The binder covered a surface made of two helices and the loop leading into one of them, where hydrophobic side chains lay between acidic ones. The target was a Desulfomonile tiedjei response regulator with CheY-like receiver, AAA-type ATPase and DNA-binding domains, apparently represented here by its receiver domain.

Target sequence: MSVILHVEDEHSVRLLYKEVFEELGYKVIQAVDAEEALKFLRGNRPDIIVLDLKMPGMGGKRFLDKFHKMNTKIPVVISTAYPYFQGDPTALKADAYVVKSGDMTELLDSIRNLLGKPD

Starting antibody Fv: VH: EVQLVESGGGLVQPGGSLRLSCVASGLTVSDYDMSWVRQAPGKGLEWVSAIRGSDGRTYYSDSVKGRFTISRDSSMNTLYLQMDSLRVEDTAVYFCARLAPISHLGGGVYMYTPDYWGQGTLVTVSS VL: QSVVTQPPSVSAAPGQKVTISCSGGSFNIGVRAISWYQQLPGTAPKLLIYDDNKRPSGIPDRFSGSKSGTSATLDITGLQTGDEADYYCGTYRPARNETVFGGGTKLTVL

Predicted complex (target, then binder):
Amino acid sequence: MSVILHVEDEHSVRLLYKEVFEELGYKVIQAVDAEEALKFLRGNRPDIIVLDLKMPGMGGKRFLDKFHKMNTKIPVVISTAYPYFQGDPTALKADAYVVKSGDMTELLDSIRNLLGKPD
Amino acid sequence: EVQLVESGGGLVQPGGSLRLSCVASGLTVSDYDMSWVRQAPGKGLEWVSAIRGSDGRTYYSDSVKGRFTISRDSSMNTLYLQMDSLRVEDTAVYFCARLAPISHLGGGVYMYTPDYWGQGTLVTVSS
Amino acid sequence: QSVVTQPPSVSAAPGQKVTISCSGGSFNIGVRAISWYQQLPGTAPKLLIYDDNKRPSGIPDRFSGSKSGTSATLDITGLQTGDEADYYCGTYRPARNETVFGGGTKLTVL
């Protein structure tokens, strides 16, 4: 059973995403902000991180900077409402970048691919 | 005025094939997610298939996967359902529908709902 | 079996109110947008309510939707004989771009 650390500040989005991930057989641990996520990572090791960049302040970008310094092998998928901008160094610190518009199939594909699971 | 008009239904033997068409007017098929929904006689609505407007990615219920193919032709403004290896259980009225995006949650997440429906076309699979 | 459940039938007299329920049990409809469809005899379904409680243009306000916890309801007030129809709740499964329908409720106006 693969464990997702889901970092998301919007309560309604956390509830929906947890429901969808659990339907697919994932275990889900959620953090409402970067500090809570980093605290979890100091004592625990999820299989993958799903991260929203838009959290109060610079939460997602600051998380990625601190996570990068931890030098772990845990893959990170950015899941955000903001389209990718060419030259944005934040996107280079993640293993995938998914814009939230539309259905969840791109996000779920990215998770399966990064975990090495079949379609 | 938005209209969706299905055609291509009929009587077919088990193992046979049919192609359903859904001609749209008042909307451009490739601008929207589109869906097929069926209703067996005296039964409820059952989702069959969807196609994503932006890139044409296809989705199927488990009951039809591997046998049915959804597709579209932007030049004809038409949605198709190719039905192969038909079974008696596939007997139903088949509706096409547009999937409208609903901004239900923050953060750019959408839900989809069929808002425009065609009148349906009957497929009967019987020996 | 549908992952969302409706009563198979309801009835009331003209002028009265009925309530049709839609519940998901372990399928959490509380975090999803709920729609309602009216299907008059021999016709295609028609969108009646979307996004839990919103009416498309042309739907009278005697049709209303609400959602509380893991249950959604359609209320119809001032019942008319023309309201005799099958009513479906529907929602959405983002993982497969799937529309999810309840089993339907037959409304009889006595």
């Amino acid at each position: 059973m693969s464990v997702i650390l889901h970092v998301e500040d919007e309560h309604s989005v956390r509830l929906l995403y947890k429901e969808v991930f659990e339907e697919l057989g994932y275990k889900v641990i959620q953090a409402v902000d970067a500090e809570e996520a980093l605290k979890f990572l100091r004592g625990n090791r999820p299989d993958i991180i799903v991260l929203d960049l838009k959290m109060p302040g610079m939460g997602g970008k600051r998380f990625l900077d601190k996570f990068h310094k931890m030098n772990t092998k845990i893959p990170v998928v950015i899941s955000t409402a903001y389209p990718y901008f060419q030259g944005d160094p934040t996107a280079l610190k993640a293993d995938a970048y998914v814009v939230k518009s539309g259905d969840m199939t791109e996000l779920l594909d990215s998770i399966r691919n990064l975990l090495g699971k079949p379609d | 005025e938005v209209q969706l008009v299905e055609s291509g239904g009929g009587l077919v033997q088990p193992g046979g094939s049919l192609r359903l068409s859904c001609v749209a007017s008042g909307l451009t098929v490739s601008d929207y997610d589109m869906s097929w929904v069926r209703q067996a006689p005296g039964k409820g609505l059952e989702w069959v298939s969807a196609i994503r407007g932006s890139d044409g990615r296809t989705y199927y219920s488990d009951s039809v996967k591997g046998r049915f193919t959804i597709s579209r032709d932007s030049s004809m403004n038409t949605l198709y359902l190719q039905m192969d290896s038909l079974r008696v259980e596939d007997t139903a009225v088949y509706f096409c529908a547009r999937l409208a995006p609903i901004s239900h949650l923050g953060g750019g997440v959408y839900m989809y709902t069929p808002d425009y429906w065609g009148q349906g076309t009957l497929v009967t699979v019987s020996s | 079996q549908s992952v969302v459940t409706q009563p198979p039938s309801v009835s009331a007299a003209p002028g009265q109110k009925v309530t049709i329920s839609c519940s998901g049990g372990s399928f959490n409809i509380g975090v999803r947008a709920i729609s309602w469809y009216q299907q008059l005899p021999g016709t295609a379904p028609k969108l009646l309510i979307y996004d839990d409680n919103k009416r498309p243009s042309g739907i009278p306000d005697r049709f209303s939707g609400s959602k509380s916890g893991t249950s959604a309801t359609l209320d119809i007030t001032g019942l008319q004989t023309g309201d005799e129809a099958d009513y479906y709740c529907g929602t959405y499964r983002p993982a497969r771009n799937e529309t999810v329908f309840g089993g339907g409720t037959k409304l009889t106006v006595l």

Numbering is sequential along each chain; binder residues carry VH or VL, and unlabelled residues are the target's. All structures and outcomes here were computed, not measured.

At the start, VH Leu105, VH Met111 and VL Val31 gathered around Leu16. On one side, VL Arg32 and VL Arg93 formed salt bridges with Glu23; on the other, VH Arg52 paired with Asp103 and Glu106, and VH Arg57 with Asp109.

## Candidate 1

VH G107D with VH Y112D sent predicted binding steeply downward from the starting design, which remained the incumbent. VH Gly107 had grazed Ala81 and Lys100, and VH Tyr112 had rested on Gly102. The candidate could not be placed reliably, but new carboxylates may have been unwelcome on so acidic a surface.

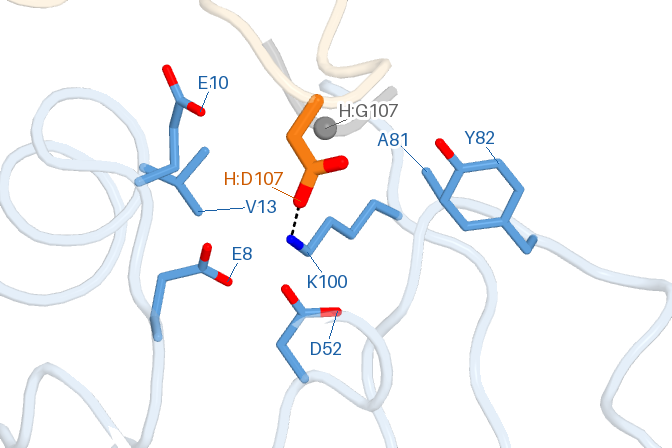
VH G107D near Glu10, Ala81 and Lys100, with the old residue gray, the new one orange and target residues blue. Throughout, dashed lines are the polar contacts of just the one model drawn; the text goes by what most predictions agree on, which may be fewer bonds.

## Candidate 2

With VH R52Q and VH L105I, modelled binding came out far weaker than the incumbent's. VH Arg52 had supplemented its salt bridges with a hydrogen bond to Thr105, while VH Leu105 had covered Ser12, Val13 and Leu16. No dependable pose emerged. Lost charge was a plausible cause, though isoleucine's different branching could also have mattered.

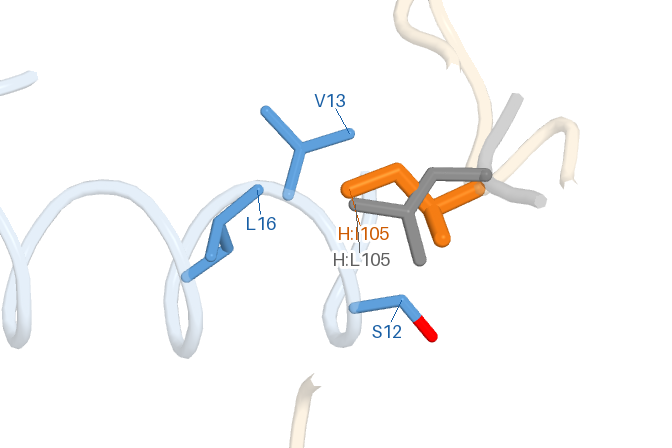
VH L105I beside Ser12, Val13 and Leu16.

## Candidate 3

The VH Y59F, VL F27V variant was predicted to bind about as strongly as the incumbent, and was not kept. VH Phe59 still lay against Thr105 but lacked the hydrogen-bonding hydroxyl; VH Arg57 bonded to Thr105 instead, perhaps compensating. VL Val27 skimmed Glu19 and Glu23 as the phenylalanine had.

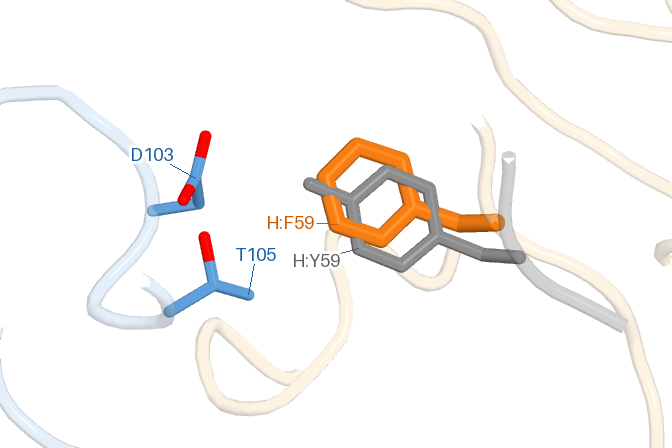
VH Y59F beside Asp103 and Thr105.

## Candidate 4

It seemed that VH G108Q with VH Y112N left predicted affinity lower. VH Gly108 had brushed Ala81, Lys100 and Ser101, and the ring covering Gly102 was again removed. Without a trustworthy pose, the cause remained uncertain.

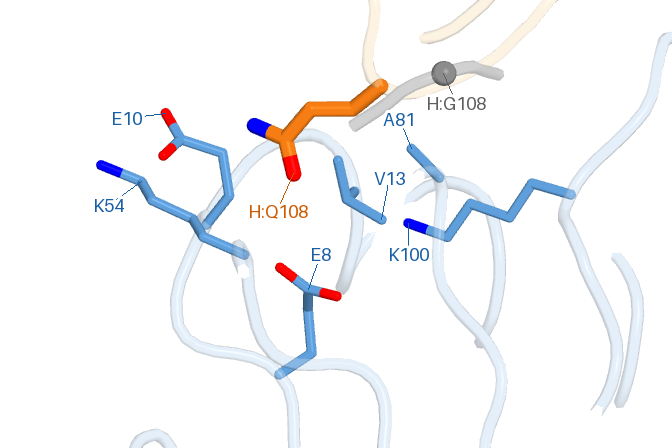
VH G108Q near Val13, Ala81 and Lys100.

## Candidate 5

VH G107L with VH G108L moved predicted binding in neither direction, so the incumbent stayed. Where the glycines had scarcely reached the target, VH Leu107 met Val13 and Lys100 through Gly102, and VH Leu108 made a main-chain hydrogen bond with Gly102. But the pose shifted and VH Arg52 let go of Asp103 and Thr105, possibly cancelling those gains.

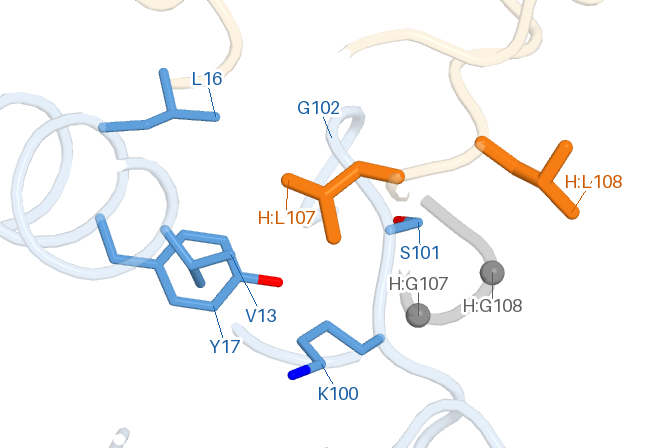
VH G107L and VH G108L near Val13, Lys100 and Gly102, with the old binder laid onto the new pose.

## Candidate 6

With VH R52Q and VH G107K, computed binding came out much weaker, and no pose was convincing. A lysine replacing the glycine near Ala81 and Lys100 preserved net charge, yet the arginine that paired with Asp103 and Glu106 was gone. The position of a charge may therefore have mattered more than the total.

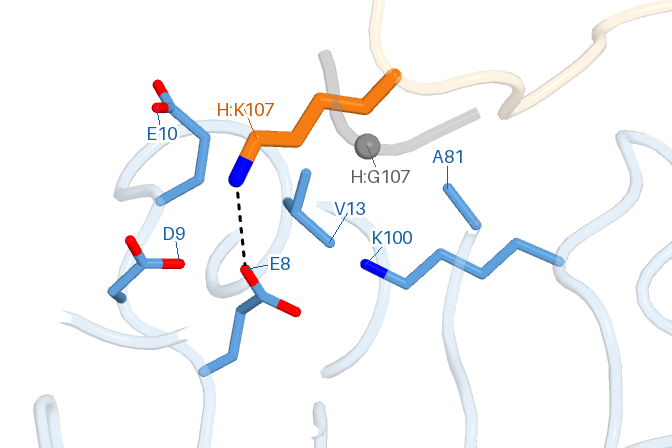
VH G107K near Glu8, Asp9, Glu10 and Lys100.

## Candidate 7

The VL N28K, VL Y92H variant was predicted to bind more strongly and became the incumbent. VL Lys28 kept the asparagine's packing and backbone hydrogen bond with Glu19, now with a complementary charge nearby. VL His92 settled on Gly102, whereas the tyrosine had only grazed Asp103. VH Tyr110 also gained a main-chain bond to Gly102, although VH Arg52 lost its bond to Thr105. Either replacement could have supplied the benefit.

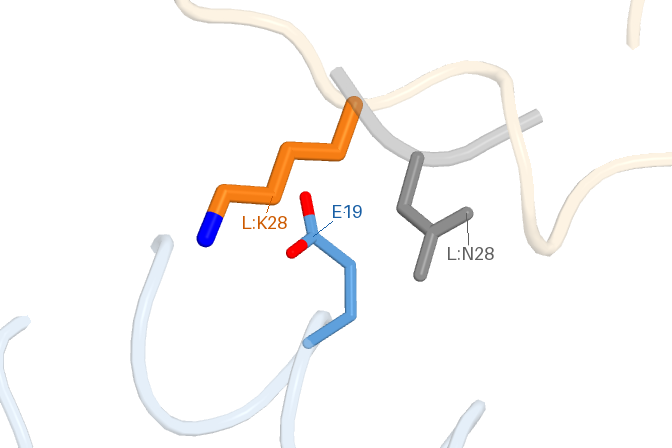
VL N28K beside Glu19.

## Candidate 8

VH V109I with VH Y110N appeared to leave modelled affinity higher, and both were carried forward. The extra carbon of VH Ile109 turned glancing contacts with Val13, Leu16 and Ser101 into real packing, a plausible gain on this largely hydrophobic patch. VH Asn110 retained the backbone bond to Gly102, which needed no aromatic ring.

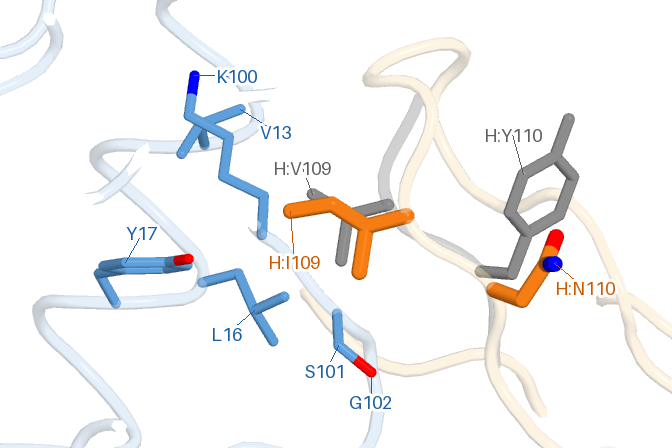
VH V109I and VH Y110N near Val13, Leu16, Ser101 and Gly102.

## Candidate 9

For VH Y59N with VL F27Y, the predicted direction was sharply downward. In the incumbent, VH Tyr59 hydrogen-bonded to Asp103 and lay across it and Thr105; the shorter asparagine hardly reached either. VL Asn97 also lost its bond to Asp103. Since VL Tyr27 stayed peripheral near Glu23, the loosened hold on Asp103 seemed the likelier cause.

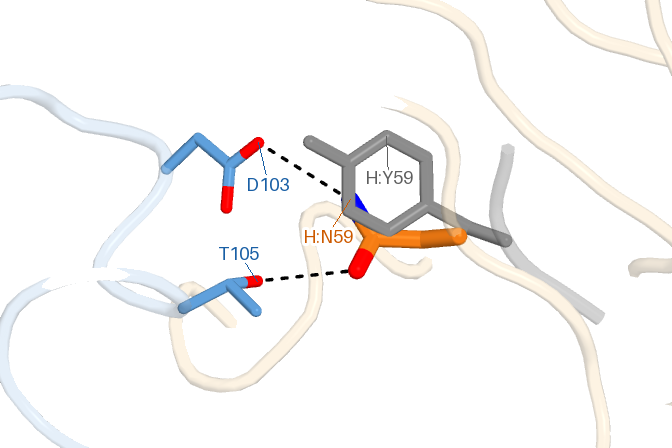
VH Y59N beside Asp103 and Thr105.

## Candidate 10

With VH R57N and VH Y59N, predicted binding came out far below the incumbent's. VH Asn57 gave up the salt bridge to Asp109, VH Asn59 again fell short of Asp103 and Thr105, and VH Arg52 parted from Glu106. Short neutral amides apparently served this acidic edge poorly.

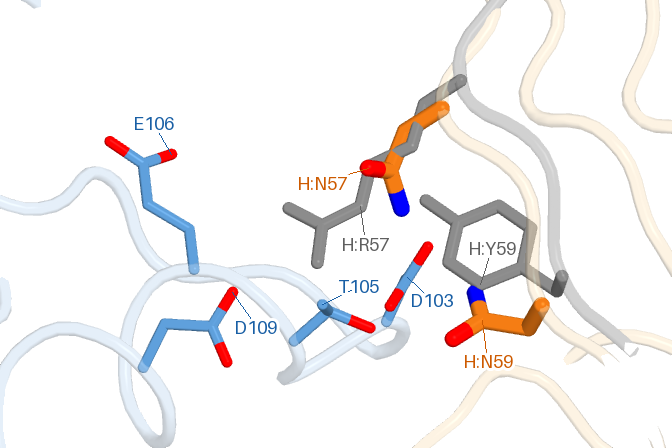
VH R57N and VH Y59N near Asp103, Thr105, Glu106 and Asp109.

## Candidate 11

The VH G107M, VH Y112M variant was expected to bind much less strongly. VH Met107 added packing on Ser12, Val13 and Leu16 that glycine had lacked, while VH Met112 lost only a faint touch on Asp103, and VL Ala95 left Leu24. These contacts did not explain so large a fall.

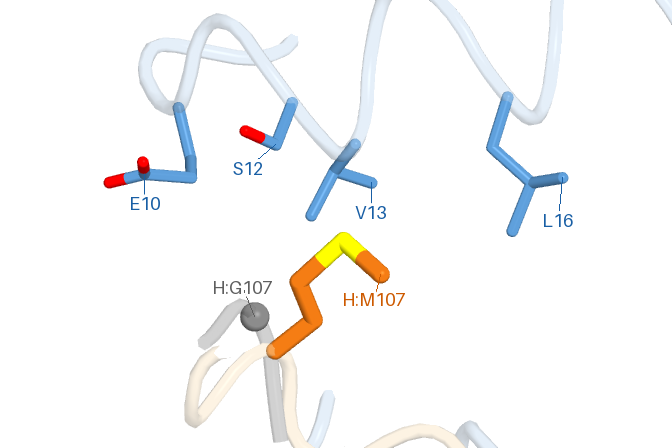
VH G107M near Ser12, Val13 and Leu16.

## Candidate 12

VH G106N with VL F27W seemed to leave computed affinity far lower. VH Asn106 lost the glycine's marginal contact with Glu10, and VL Trp27, despite its bulk, merely skimmed Glu19 and Glu23. The damage may have been indirect, since VH Tyr59 no longer packed against Asp103, nor VL His92 against Gly102.

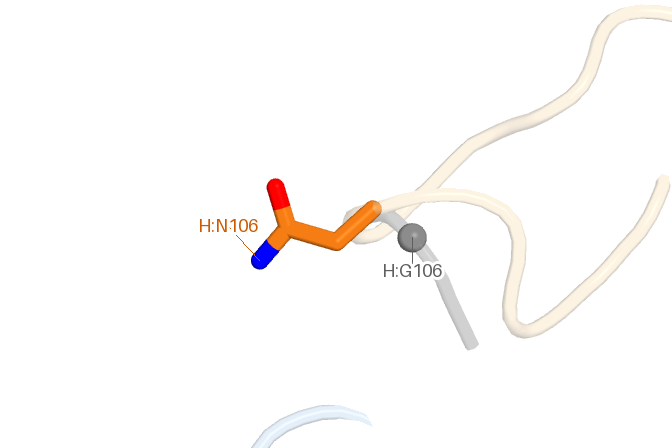
VH G106N, with no target residue close enough to draw.

## Candidate 13

VL R93S with VL R96W drove predicted binding strongly downward. VL Ser93 abandoned the salt bridge with Glu23. VL Trp96 found Leu24, where the arginine had only brushed Thr105, but VH Ile109 lost its packing on Val13 and VH Met111 on Leu16. The new hydrophobic contact presumably could not repay these losses.

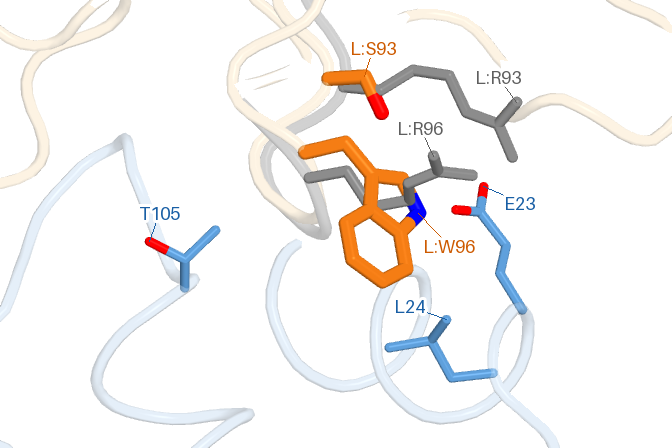
VL R93S and VL R96W near Glu23, Leu24 and Thr105.

## Candidate 14

With VL F27I and VL R96K, modelled binding came out about equal, and the incumbent stood. VL Ile27 remained at the fringe by Glu19 and Glu23, and VL Lys96 kept both the arginine's charge and its slight contact with Thr105.

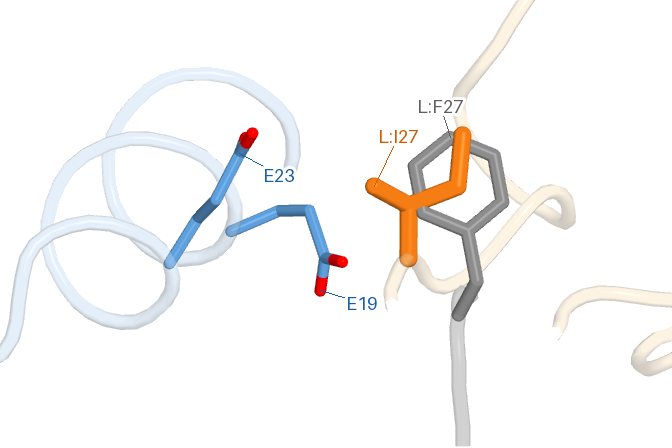
VL F27I beside Glu19 and Glu23.

## Candidate 15

The VH M111F, VL H92Q variant was predicted to bind far less strongly. VH Phe111 held on to Leu16 and extended to Gly102, while VL Gln92 largely surrendered the histidine's packing there. Perhaps the rigid phenyl ring fitted less well, or the histidine was needed; the pair did not separate these possibilities.

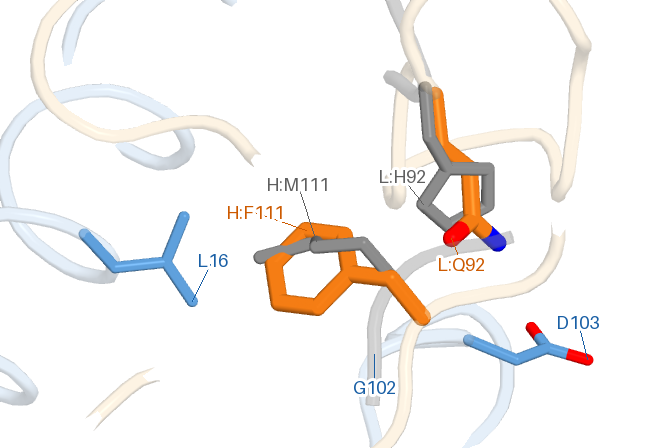
VH M111F and VL H92Q near Leu16, Gly102 and Asp103.

## Candidate 16

It appeared that VH Y59F with VH I109F left predicted affinity much lower. VH Phe109 moved off Val13 and Leu16 into a broad contact including Tyr17, Lys100 and Met104. The pose shifted, VH Arg52 lost its salt bridges, and VH Phe59 retained only its packing on Thr105. VH Y59F had been tolerated earlier, which cast suspicion on VH Phe109, although the hydroxyl now being removed had been bonded to Asp103.

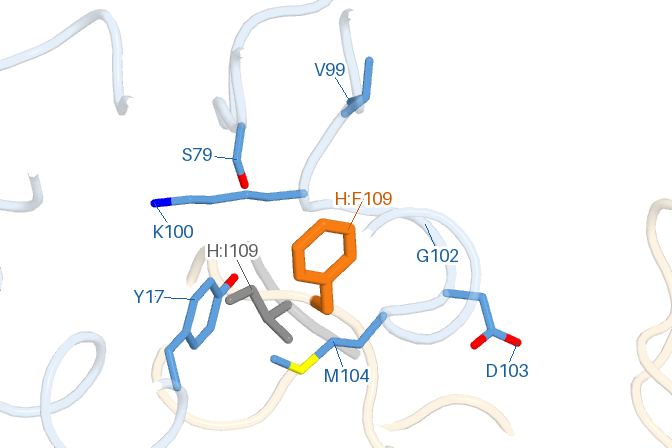
VH I109F near Tyr17, Lys100 and Met104, with the old binder laid onto the new pose.

## Candidate 17

VH S103P with VH G107L moved predicted binding upward, giving a new incumbent. Neither VH Ser103 nor the proline touched the target consistently, and VH Leu107 lacked even the glycine's faint contacts with Glu10, Ser12 and Val13. Contacts thus offered no explanation, though both replacements restrict backbone freedom and might have steadied CDR-H3.

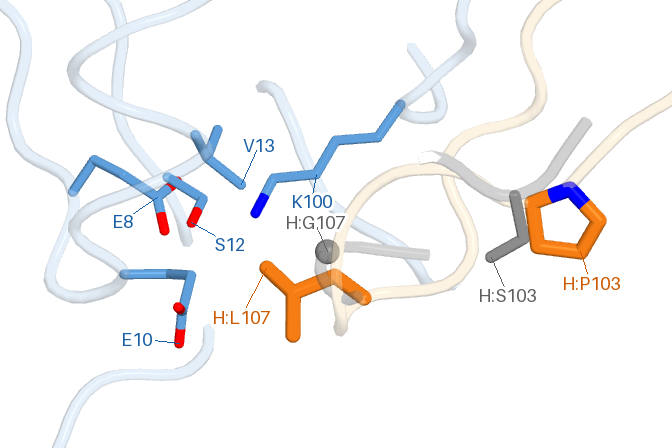
VH S103P and VH G107L, shown with Glu10, Ser12, Val13 and Lys100.

## The final design and its target

Candidate 17 was the best overall, predicted to bind far more strongly than the start. It carried VH S103P, VH G107L, VH V109I, VH Y110N, VL N28K and VL Y92H.

Final sequence: VH: EVQLVESGGGLVQPGGSLRLSCVASGLTVSDYDMSWVRQAPGKGLEWVSAIRGSDGRTYYSDSVKGRFTISRDSSMNTLYLQMDSLRVEDTAVYFCARLAPIPHLGLGINMYTPDYWGQGTLVTVSS VL: QSVVTQPPSVSAAPGQKVTISCSGGSFKIGVRAISWYQQLPGTAPKLLIYDDNKRPSGIPDRFSGSKSGTSATLDITGLQTGDEADYYCGTHRPARNETVFGGGTKLTVL

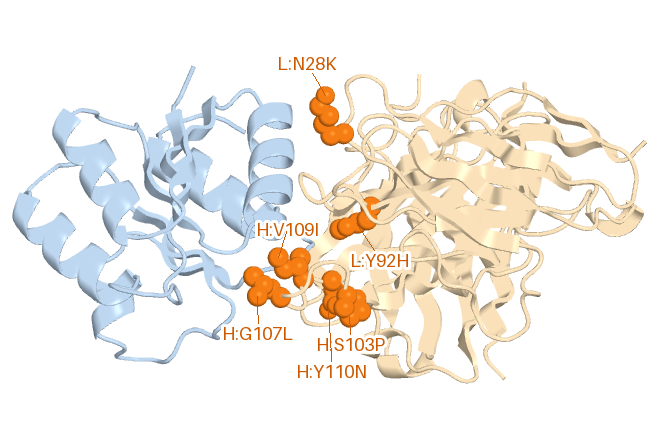
The final complex, with the target pale blue, the binder pale orange and side chains differing from the start as orange spheres.

Because replacements always came in pairs, individual preferences remained inferences. The predictions favored positive side chains at both acidic flanks: VH Arg52 and VH Arg57 against Asp103, Glu106 and Asp109, VL Arg32 and VL Arg93 against Glu23, and VL Lys28 beside Glu19. Between them, they favored moderately sized nonaromatic hydrophobes, with VH Leu105, VH Met111 and VL Val31 around Leu16, VL Pro94 on Val20 and Met104, and VH Ile109, which ended against Lys100. The target's loop suited rings with polar groups, VH Tyr59 at Asp103 and VL His92 at Gly102, alongside a backbone bond from VH Asn110.

The predictions disfavored candidates that removed salt-bridging arginines, shortened VH Tyr59, replaced VH Tyr112, enlarged VL Phe27, or put phenylalanine at VH 109 or VH 111. Extra packing brought no predicted gain when it came at the expense of the flanking salt bridges.